A nanobody against small ribosomal subunit protein bS20

The target, bS20 from Candidatus Paceibacterota: MPVLKNAKKALRSSKRKALHNAQLRSQMRTAVKTVQVKKTAEALSQAYRFIDRAAKKSLIHPNAAGRMKQQAASLVQ

The starting nanobody, numbered sequentially along its chain: EVQLVESGGGLVQPGGSLRLSCAASGRVSSIKTMAWFRQAPGQEREFVAGINVGSGSTLYADSVRGRFTNSRDNSKNTLYLQMNSLRAEDTAVYYCAADLILFEDELADEKAYAYWGQGTLVTVSS

The predicted pose of the binder on its target:
């Protein structure tokens, strides 16, 4: 009985974590798309925040985060 | 700004072939990804094929793998979709999409693309 209860608890926690991670990725994508459209320092600041959050959560590699920031910054000259 | 213009759509018989073109203009040197999506009447837009411009790596939807070939001519900044062995289910408006930021592992997600063409209609009918 304890093994089955623990497996069900782990499954619910895994689903909740997956939803949160998907939301964070969506927020990062939206922020980066906003830089491409608006090309403002404010939009760039928001993109940096969400890129950094995604990197902290290991949703993207730190090197990929760095590349995304450089690409976004180049759009705001 | 990036502008995308699709061409090459038309009416074709089942089993036939078409080649779509997507000409990019504007800030083309900054393009990191390009893709084809399609939308049939009454359905959601779906991914067809995508390319990482830098590496040349391509990804295909399972429904078109082996029949469609995605390629890019870097000197002309043009994305091509060679469509062979066409079926009625391939009937759709085909859209070209591009983005200036590489979202790794996201080639098939339409939310990863900021720039879109107006589409070209492909009709596969007897």
């Amino acid at each position: 009985m304890p093994v089955l209860k623990n497996a069900k608890k782990a499954l619910r926690s895994s689903k909740r974590k997956a939803l949160h991670n998907a939301q964070l990725r969506s927020q990062m994508r939206t922020a980066v798309k906003t830089v491409q459209v608006k090309k403002t320092a404010e939009a760039l600041s928001q993109a940096y925040r969400f890129i950094d959050r995604a990197a902290k959560k290991s949703l993207i590699h730190p090197n990929a985060a760095g590349r995304m920031k450089q690409q976004a910054a180049s759009l705001v000259q | 700004e990036v502008q995308l213009v699709e061409s090459g759509g038309g009416l074709v018989q089942p089993g036939g072939s078409l080649r779509l073109s997507c000409a990019a203009s504007g800030r083309v040197s900054s393009i990191k990804t390009m893709a084809w999506f399609r939308q049939a009447p009454g359905q959601e837009r779906e991914f067809v094929a995508g390319i990482n411009v830098g590496s040349g790596s391509t990804l295909y939807a399972d429904s078109v793998r082996g029949r469609f070939t995605n390629s890019r001519d870097n000197s002309k900044n043009t994305l091509y979709l060679q469509m062979n062995s066409l079926r009625a289910e391939d009937t759709a408006v085909y859209y070209c999409a591009a983005d200036l930021i590489l979202f790794e592992d996201e080639l098939a997600d339409e939310k990863a693309y900021a720039y879109w063409g107006q589409g070209t209609l492909v009709t596969v009918s007897s």

All structures and effects on binding described here were computational predictions, not measurements.

Mutant 1. For the binder carrying R27F in CDR1 and E106I in CDR3, predicted association was less favorable than for the baseline, here the starting design. Both mutations replaced a charged side chain with a hydrophobic one. Neither design could be placed reliably on the target, so contacts offered no explanation, and the pair was dropped.

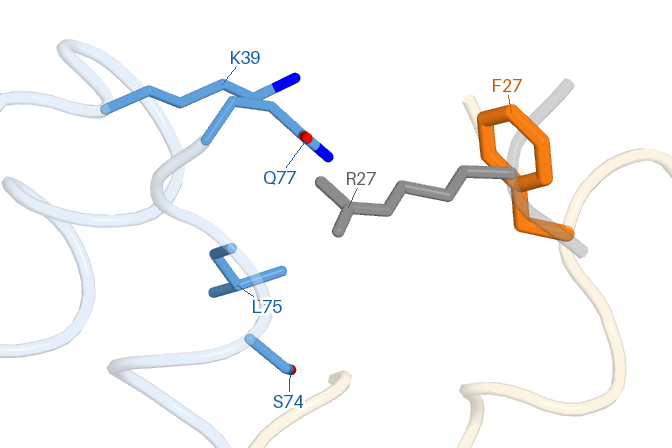
R27F near target Lys39, Ser74, Leu75 and Gln77, with the old side chain gray, the new one orange and target residues blue. Throughout, dashed lines are the polar contacts of just the one model drawn; the text follows the consensus of the predictions, so the two can differ.

Mutant 2. R27F alone had a neutral predicted effect on binding and was not kept. The binder's Phe27 found no lasting partner on the target. Comparison with mutant 1 suggested that E106I had caused the earlier decline, although the uncertain poses left the reason open.

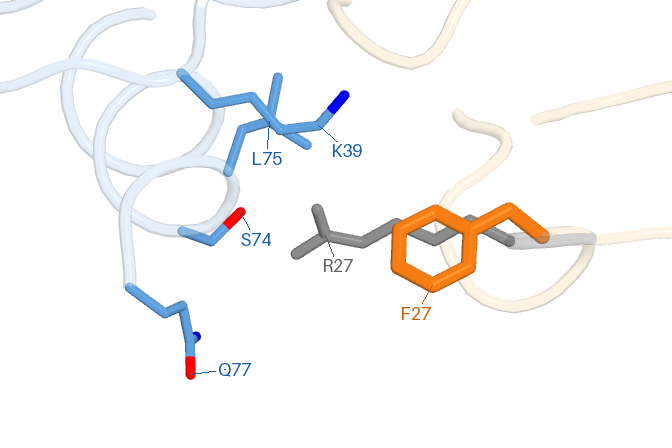
R27F with target Lys39, Ser74, Leu75 and Gln77.

Mutant 3. Together, A112E and Y115L in CDR3 left the complex's predicted stability about the same. The binder's Glu112 lay against target Arg29 and formed a salt bridge with it, while Leu115 made no consistent contact. A plausible charge pair thus brought no net gain, and the baseline stood.

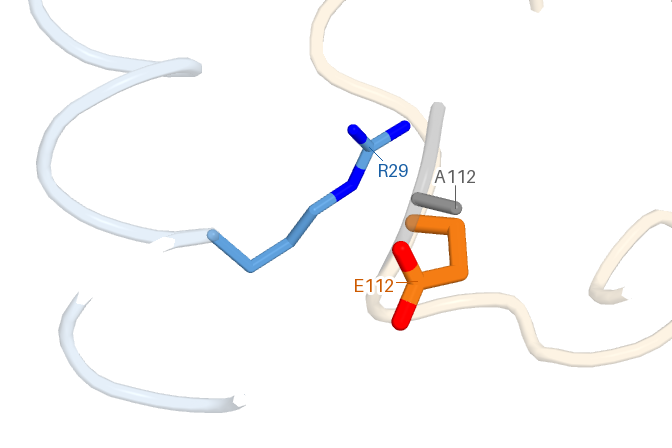
A112E with target Arg29.

Mutant 4. Checked computationally, Y115W looked like a wash. The binder's placement was uncertain with either aromatic ring, so this said little about what the position preferred. Tyrosine stayed.

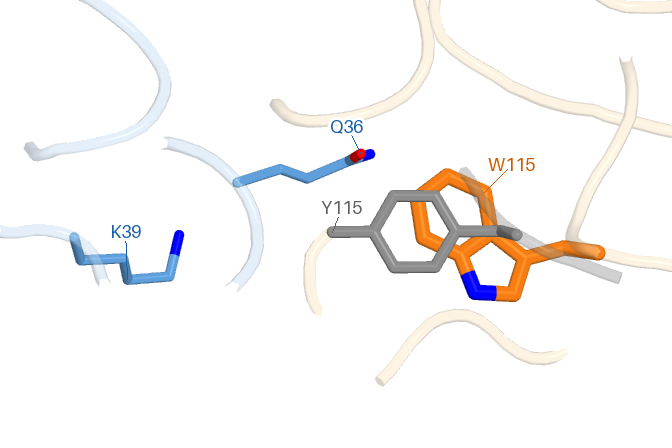
Y115W with target Gln36 and Lys39.

Mutant 5. With D99N in CDR3, predicted association was strongly favored over the baseline. The previously unsettled binder now docked, with its Asn99 hydrogen bonded to target Gln36. Asparagine is nearly the same shape as aspartate but is uncharged and can donate hydrogen bonds, which probably suited a spot beside a neutral glutamine. This mutant became the baseline.

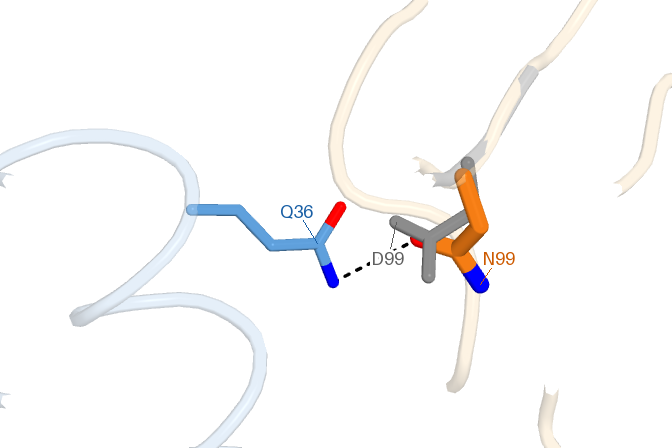
D99N with target Gln36.

Mutant 6. The predicted effect of K32S in CDR1 with L100R in CDR3 was highly unfavorable. The binder's Lys32 had rested against target Gln71, while its Leu100 had nestled against target Gln36 and Leu75 and made a backbone hydrogen bond to Gln36. The mutant no longer docked reliably. Serine may have been too short, or arginine too polar beside a leucine, but the two effects could not be separated. Both mutations were discarded.

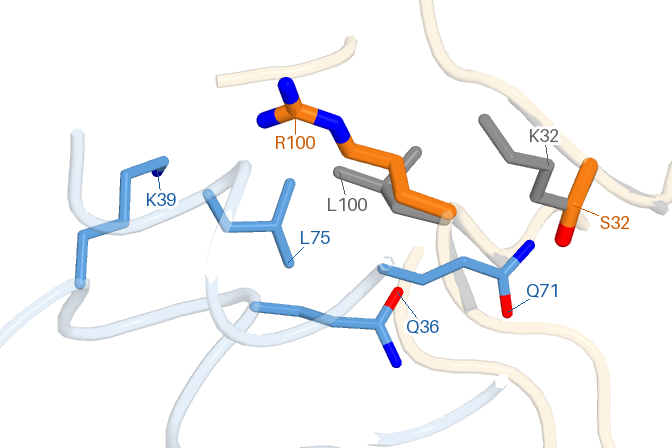
L100R and K32S with target Gln36, Lys39, Gln71 and Leu75.

Mutant 7. A112V left the modelled complex about as stable as before. The binder's Ala112 had only grazed target Arg29 and Lys33, whereas the larger valine sat against Arg29. That closer contact was not enough to displace the baseline.

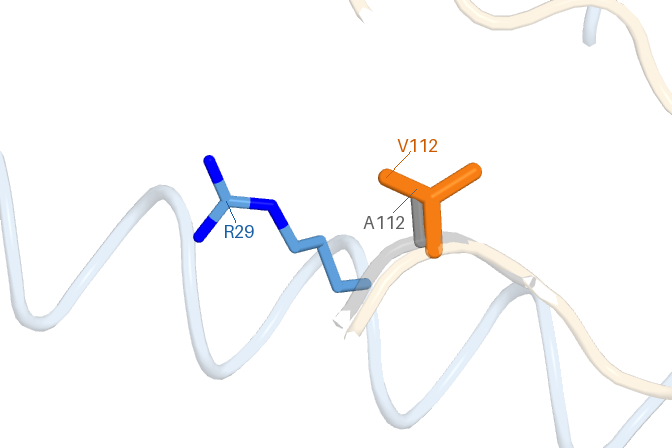
A112V with target Arg29.

Mutant 8. In the predictions, S30L in CDR1 made little difference. The binder's Leu30 pressed against target Leu75, which the serine had only brushed. However, the binder's Arg27 lost both its own contact with Leu75 and its hydrogen bond to the backbone of target Ser74. Gain and loss may have cancelled, and serine was retained.

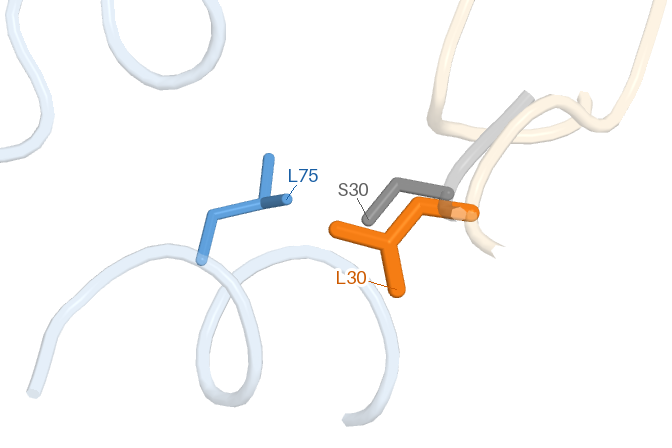
S30L with target Leu75.

Mutant 9. For the binder carrying A114V in CDR3, predicted association was more favorable than for the baseline. Alanine had touched target Gln36, and valine reached target Lys33 as well, probably covering more of these side chains' nonpolar stems. Elsewhere, the binder's Glu1 gained a salt bridge to target Lys39, and its Asn99 lost the hydrogen bond to Gln36, suggesting that this bond was not the whole benefit of D99N. A114V was carried forward.

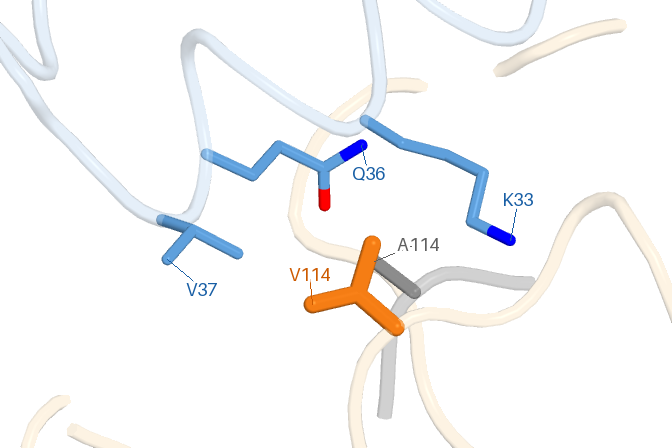
A114V with target Lys33, Gln36 and Val37.

Mutant 10. Combining F103D and V114M in CDR3 was very unfavorable for predicted binding. The binder's Phe103 had lain against target Arg29 and Met68, and its Val114 against target Lys33 and Gln36, but the mutant had no dependable docking position. Aspartate would make a poor substitute for a ring beside methionine, and the longer side chain at binder position 114 may have crowded its site. Neither could be blamed individually, and neither was kept.

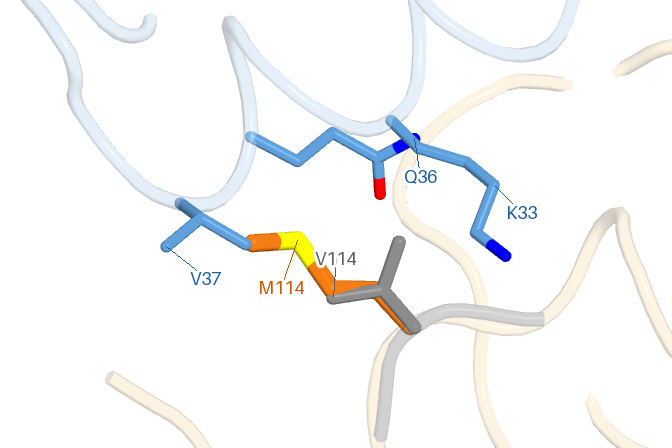
V114M, overlaid on the baseline's pose, with target Lys33, Gln36 and Val37.

Mutant 11. I101Q with E104R, both in CDR3, greatly destabilized the modelled complex. The binder's Ile101 had occupied a largely hydrophobic patch formed by target Val32, Gln36, Met68, Gln71, Ala72 and Leu75, and its Glu104 had made a salt bridge with target Arg67. Reliable docking was lost. A polar amide in that patch and a positive charge facing Arg67 were both plausible causes. The baseline was unchanged.

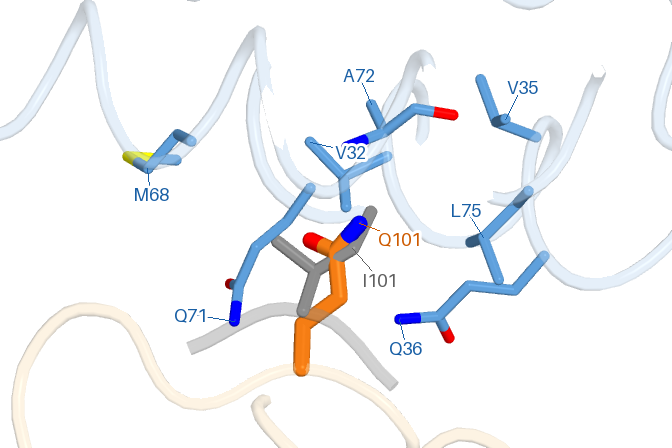
I101Q with target Val32, Val35, Gln36, Met68, Gln71, Ala72 and Leu75.

Mutant 12. Checked computationally, L107G with A112V in CDR3 looked like an upgrade. The binder's Val112 again leaned on target Arg29, while position 107 had no persistent contact as either leucine or glycine. The binder's Arg27 came against target Lys39, and its Asp109 lost a salt bridge to Arg29. Since A112V alone had been neutral, glycine may have helped the loop settle, but that earlier test had used a different baseline. Both mutations were adopted.

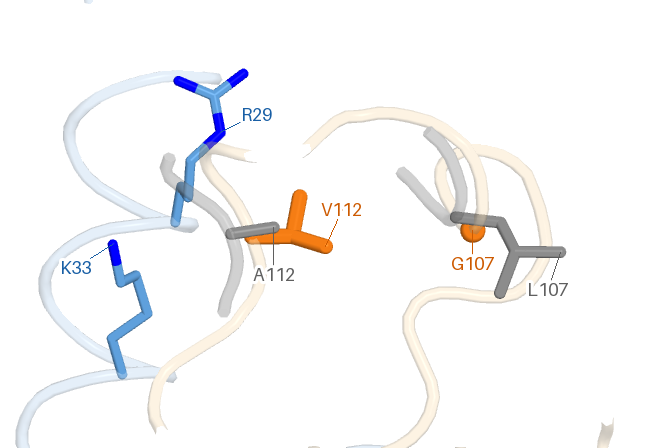
A112V and L107G with target Arg29 and Lys33.

Mutant 13. With F103Y and Y115T, predicted association was disfavored relative to the baseline. The binder's Tyr103 kept the phenylalanine's contacts with target Val32 and Met68 but lost Arg29. Its Thr115 lacked the hydrogen bond that Tyr115 had made to the backbone of target Gln36. The binder's Arg27 also left target Lys39 and the Leu75 backbone, although Asn99 regained its bond to Gln36. Either mutation could have been responsible, and both were dropped.

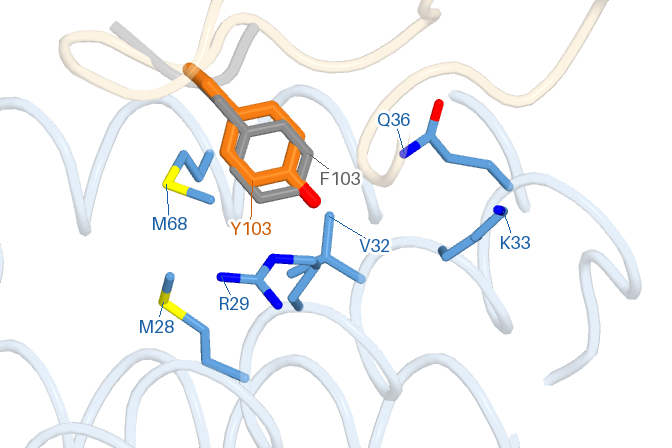
F103Y with target Met28, Arg29, Val32, Lys33, Gln36 and Met68.

Mutant 14. On this baseline, the predicted effect of Y115W was strongly unfavorable. Tryptophan only skimmed target Gln36 and lost the bond to its backbone, presumably because it lacked tyrosine's well-placed hydroxyl. The same mutation had been neutral in mutant 4, probably because there was then no settled interface to disrupt. The binder kept Tyr115.

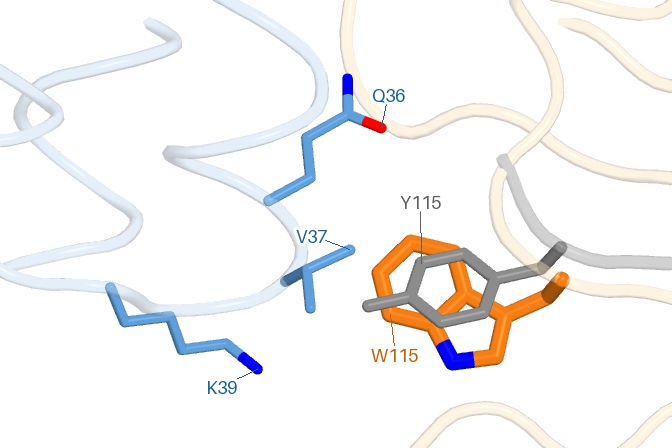
Y115W with target Gln36, Val37 and Lys39.

Mutant 15. R27F with V28A in CDR1 stabilized the modelled complex. The binder's Arg27 had touched target Leu75 and bonded to its backbone, but had also held a positive charge close to target Lys39. Phenylalanine gave up Leu75 and stayed against Lys39 without that repulsion. Binder position 28 had no regular contact before or after, and its Asn99 now rested against target Gln36. Charge relief was a plausible explanation, though R27F alone had been neutral before the binder docked and V28A was never isolated. The pair entered the baseline.

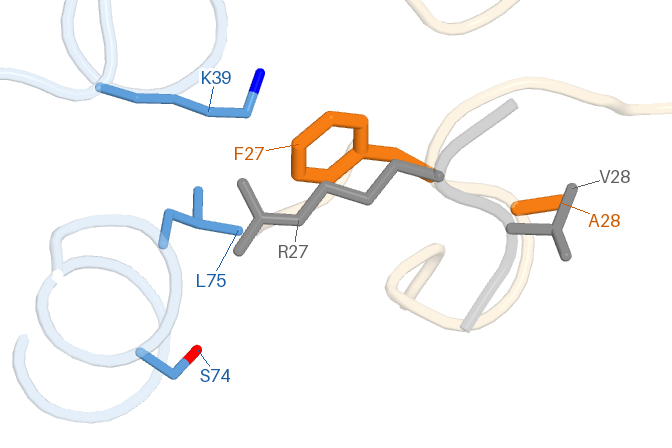
R27F and V28A with target Lys39, Ser74 and Leu75.

Mutant 16. In the predictions, E104F looked like a downgrade. The binder's Phe104 kept the contact with target Ala64 and lay against target Arg67, but could not form the glutamate's salt bridge. Charge pairing apparently served better here than an aromatic surface, so glutamate stayed.

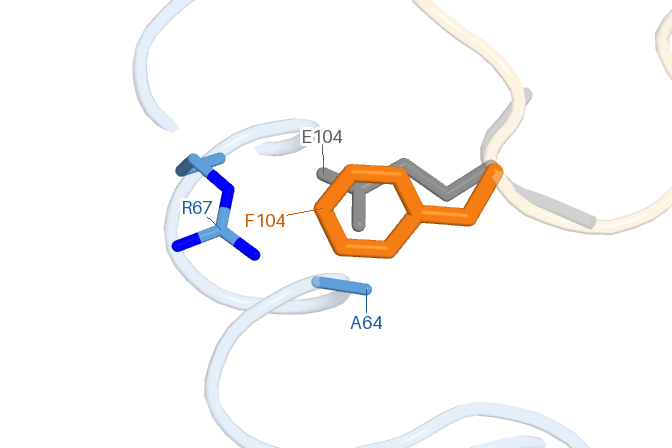
E104F with target Ala64 and Arg67.

Mutant 17. For the binder carrying Y115L, predicted association was weaker than for the baseline. Leucine's side chain could not hydrogen bond to the backbone of target Gln36 and made no stable contact. The binder's Phe27, Asn99 and Lys111 also lost their packing against target Lys39, Gln36 and Arg29, respectively, suggesting that tyrosine had helped position the wider interface. The mutation was not kept.

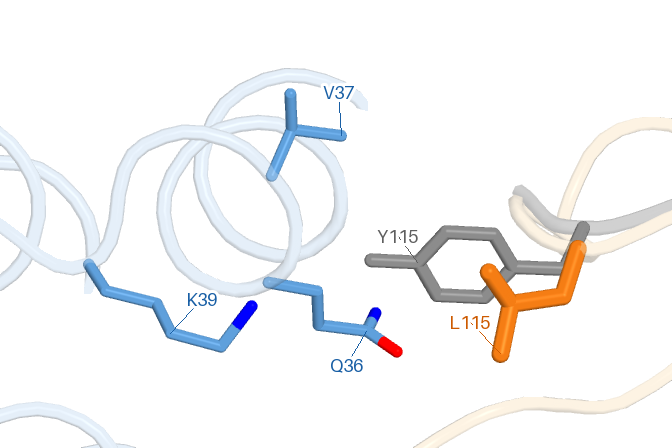
Y115L with target Gln36, Val37 and Lys39.

The best design overall was mutant 15, which carried R27F, V28A, D99N, L107G, A112V and A114V. It had a confidently modelled interface and far better predicted binding than the start.

Its sequence: EVQLVESGGGLVQPGGSLRLSCAASGFASSIKTMAWFRQAPGQEREFVAGINVGSGSTLYADSVRGRFTNSRDNSKNTLYLQMNSLRAEDTAVYYCAANLILFEDEGADEKVYVYWGQGTLVTVSS

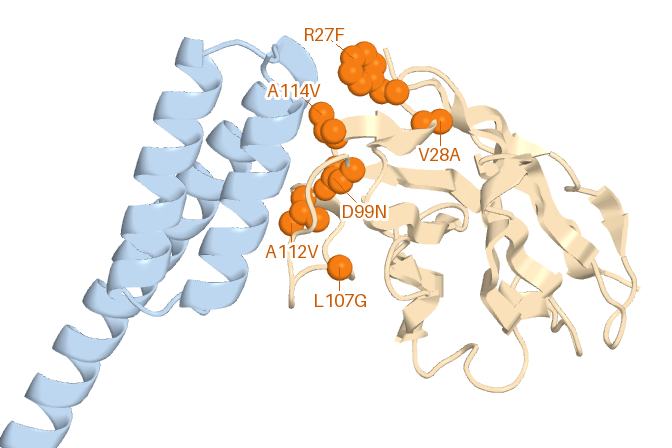
The final complex, with the target pale blue, the binder pale orange and side chains that differ from the start as orange spheres.

Against this target, the predictions favored a hydrophobic CDR3 core on a mostly helical surface. The binder's Leu100, Ile101 and Phe103 together covered target Met28, Arg29, Val32, Gln36, Met68, Gln71, Ala72 and Leu75, while the backbones of binder Leu100 and Leu102 bonded to target Gln36 and Gln71, respectively. Around target Gln36, the preferred binder residues were neutral Asn99, compact Val114 and hydrogen-bonding Tyr115, each supported by single mutations.

At the basic rim, the favored design paired binder Glu104 with target Arg67 and binder Glu106 with target Arg29. Binder Lys111 and Val112 also lay against Arg29, with the Lys111 backbone bonded to target Lys33. In CDR1, uncharged Phe27 met target Lys39, and Lys32 met target Gln71.

The predictions argued against aspartate at binder position 99, losing the acid at 104, and replacing Tyr115 once the binder had docked. They also disfavored polar or charged residues at 100, 101 and 103, though these were tested only alongside other mutations.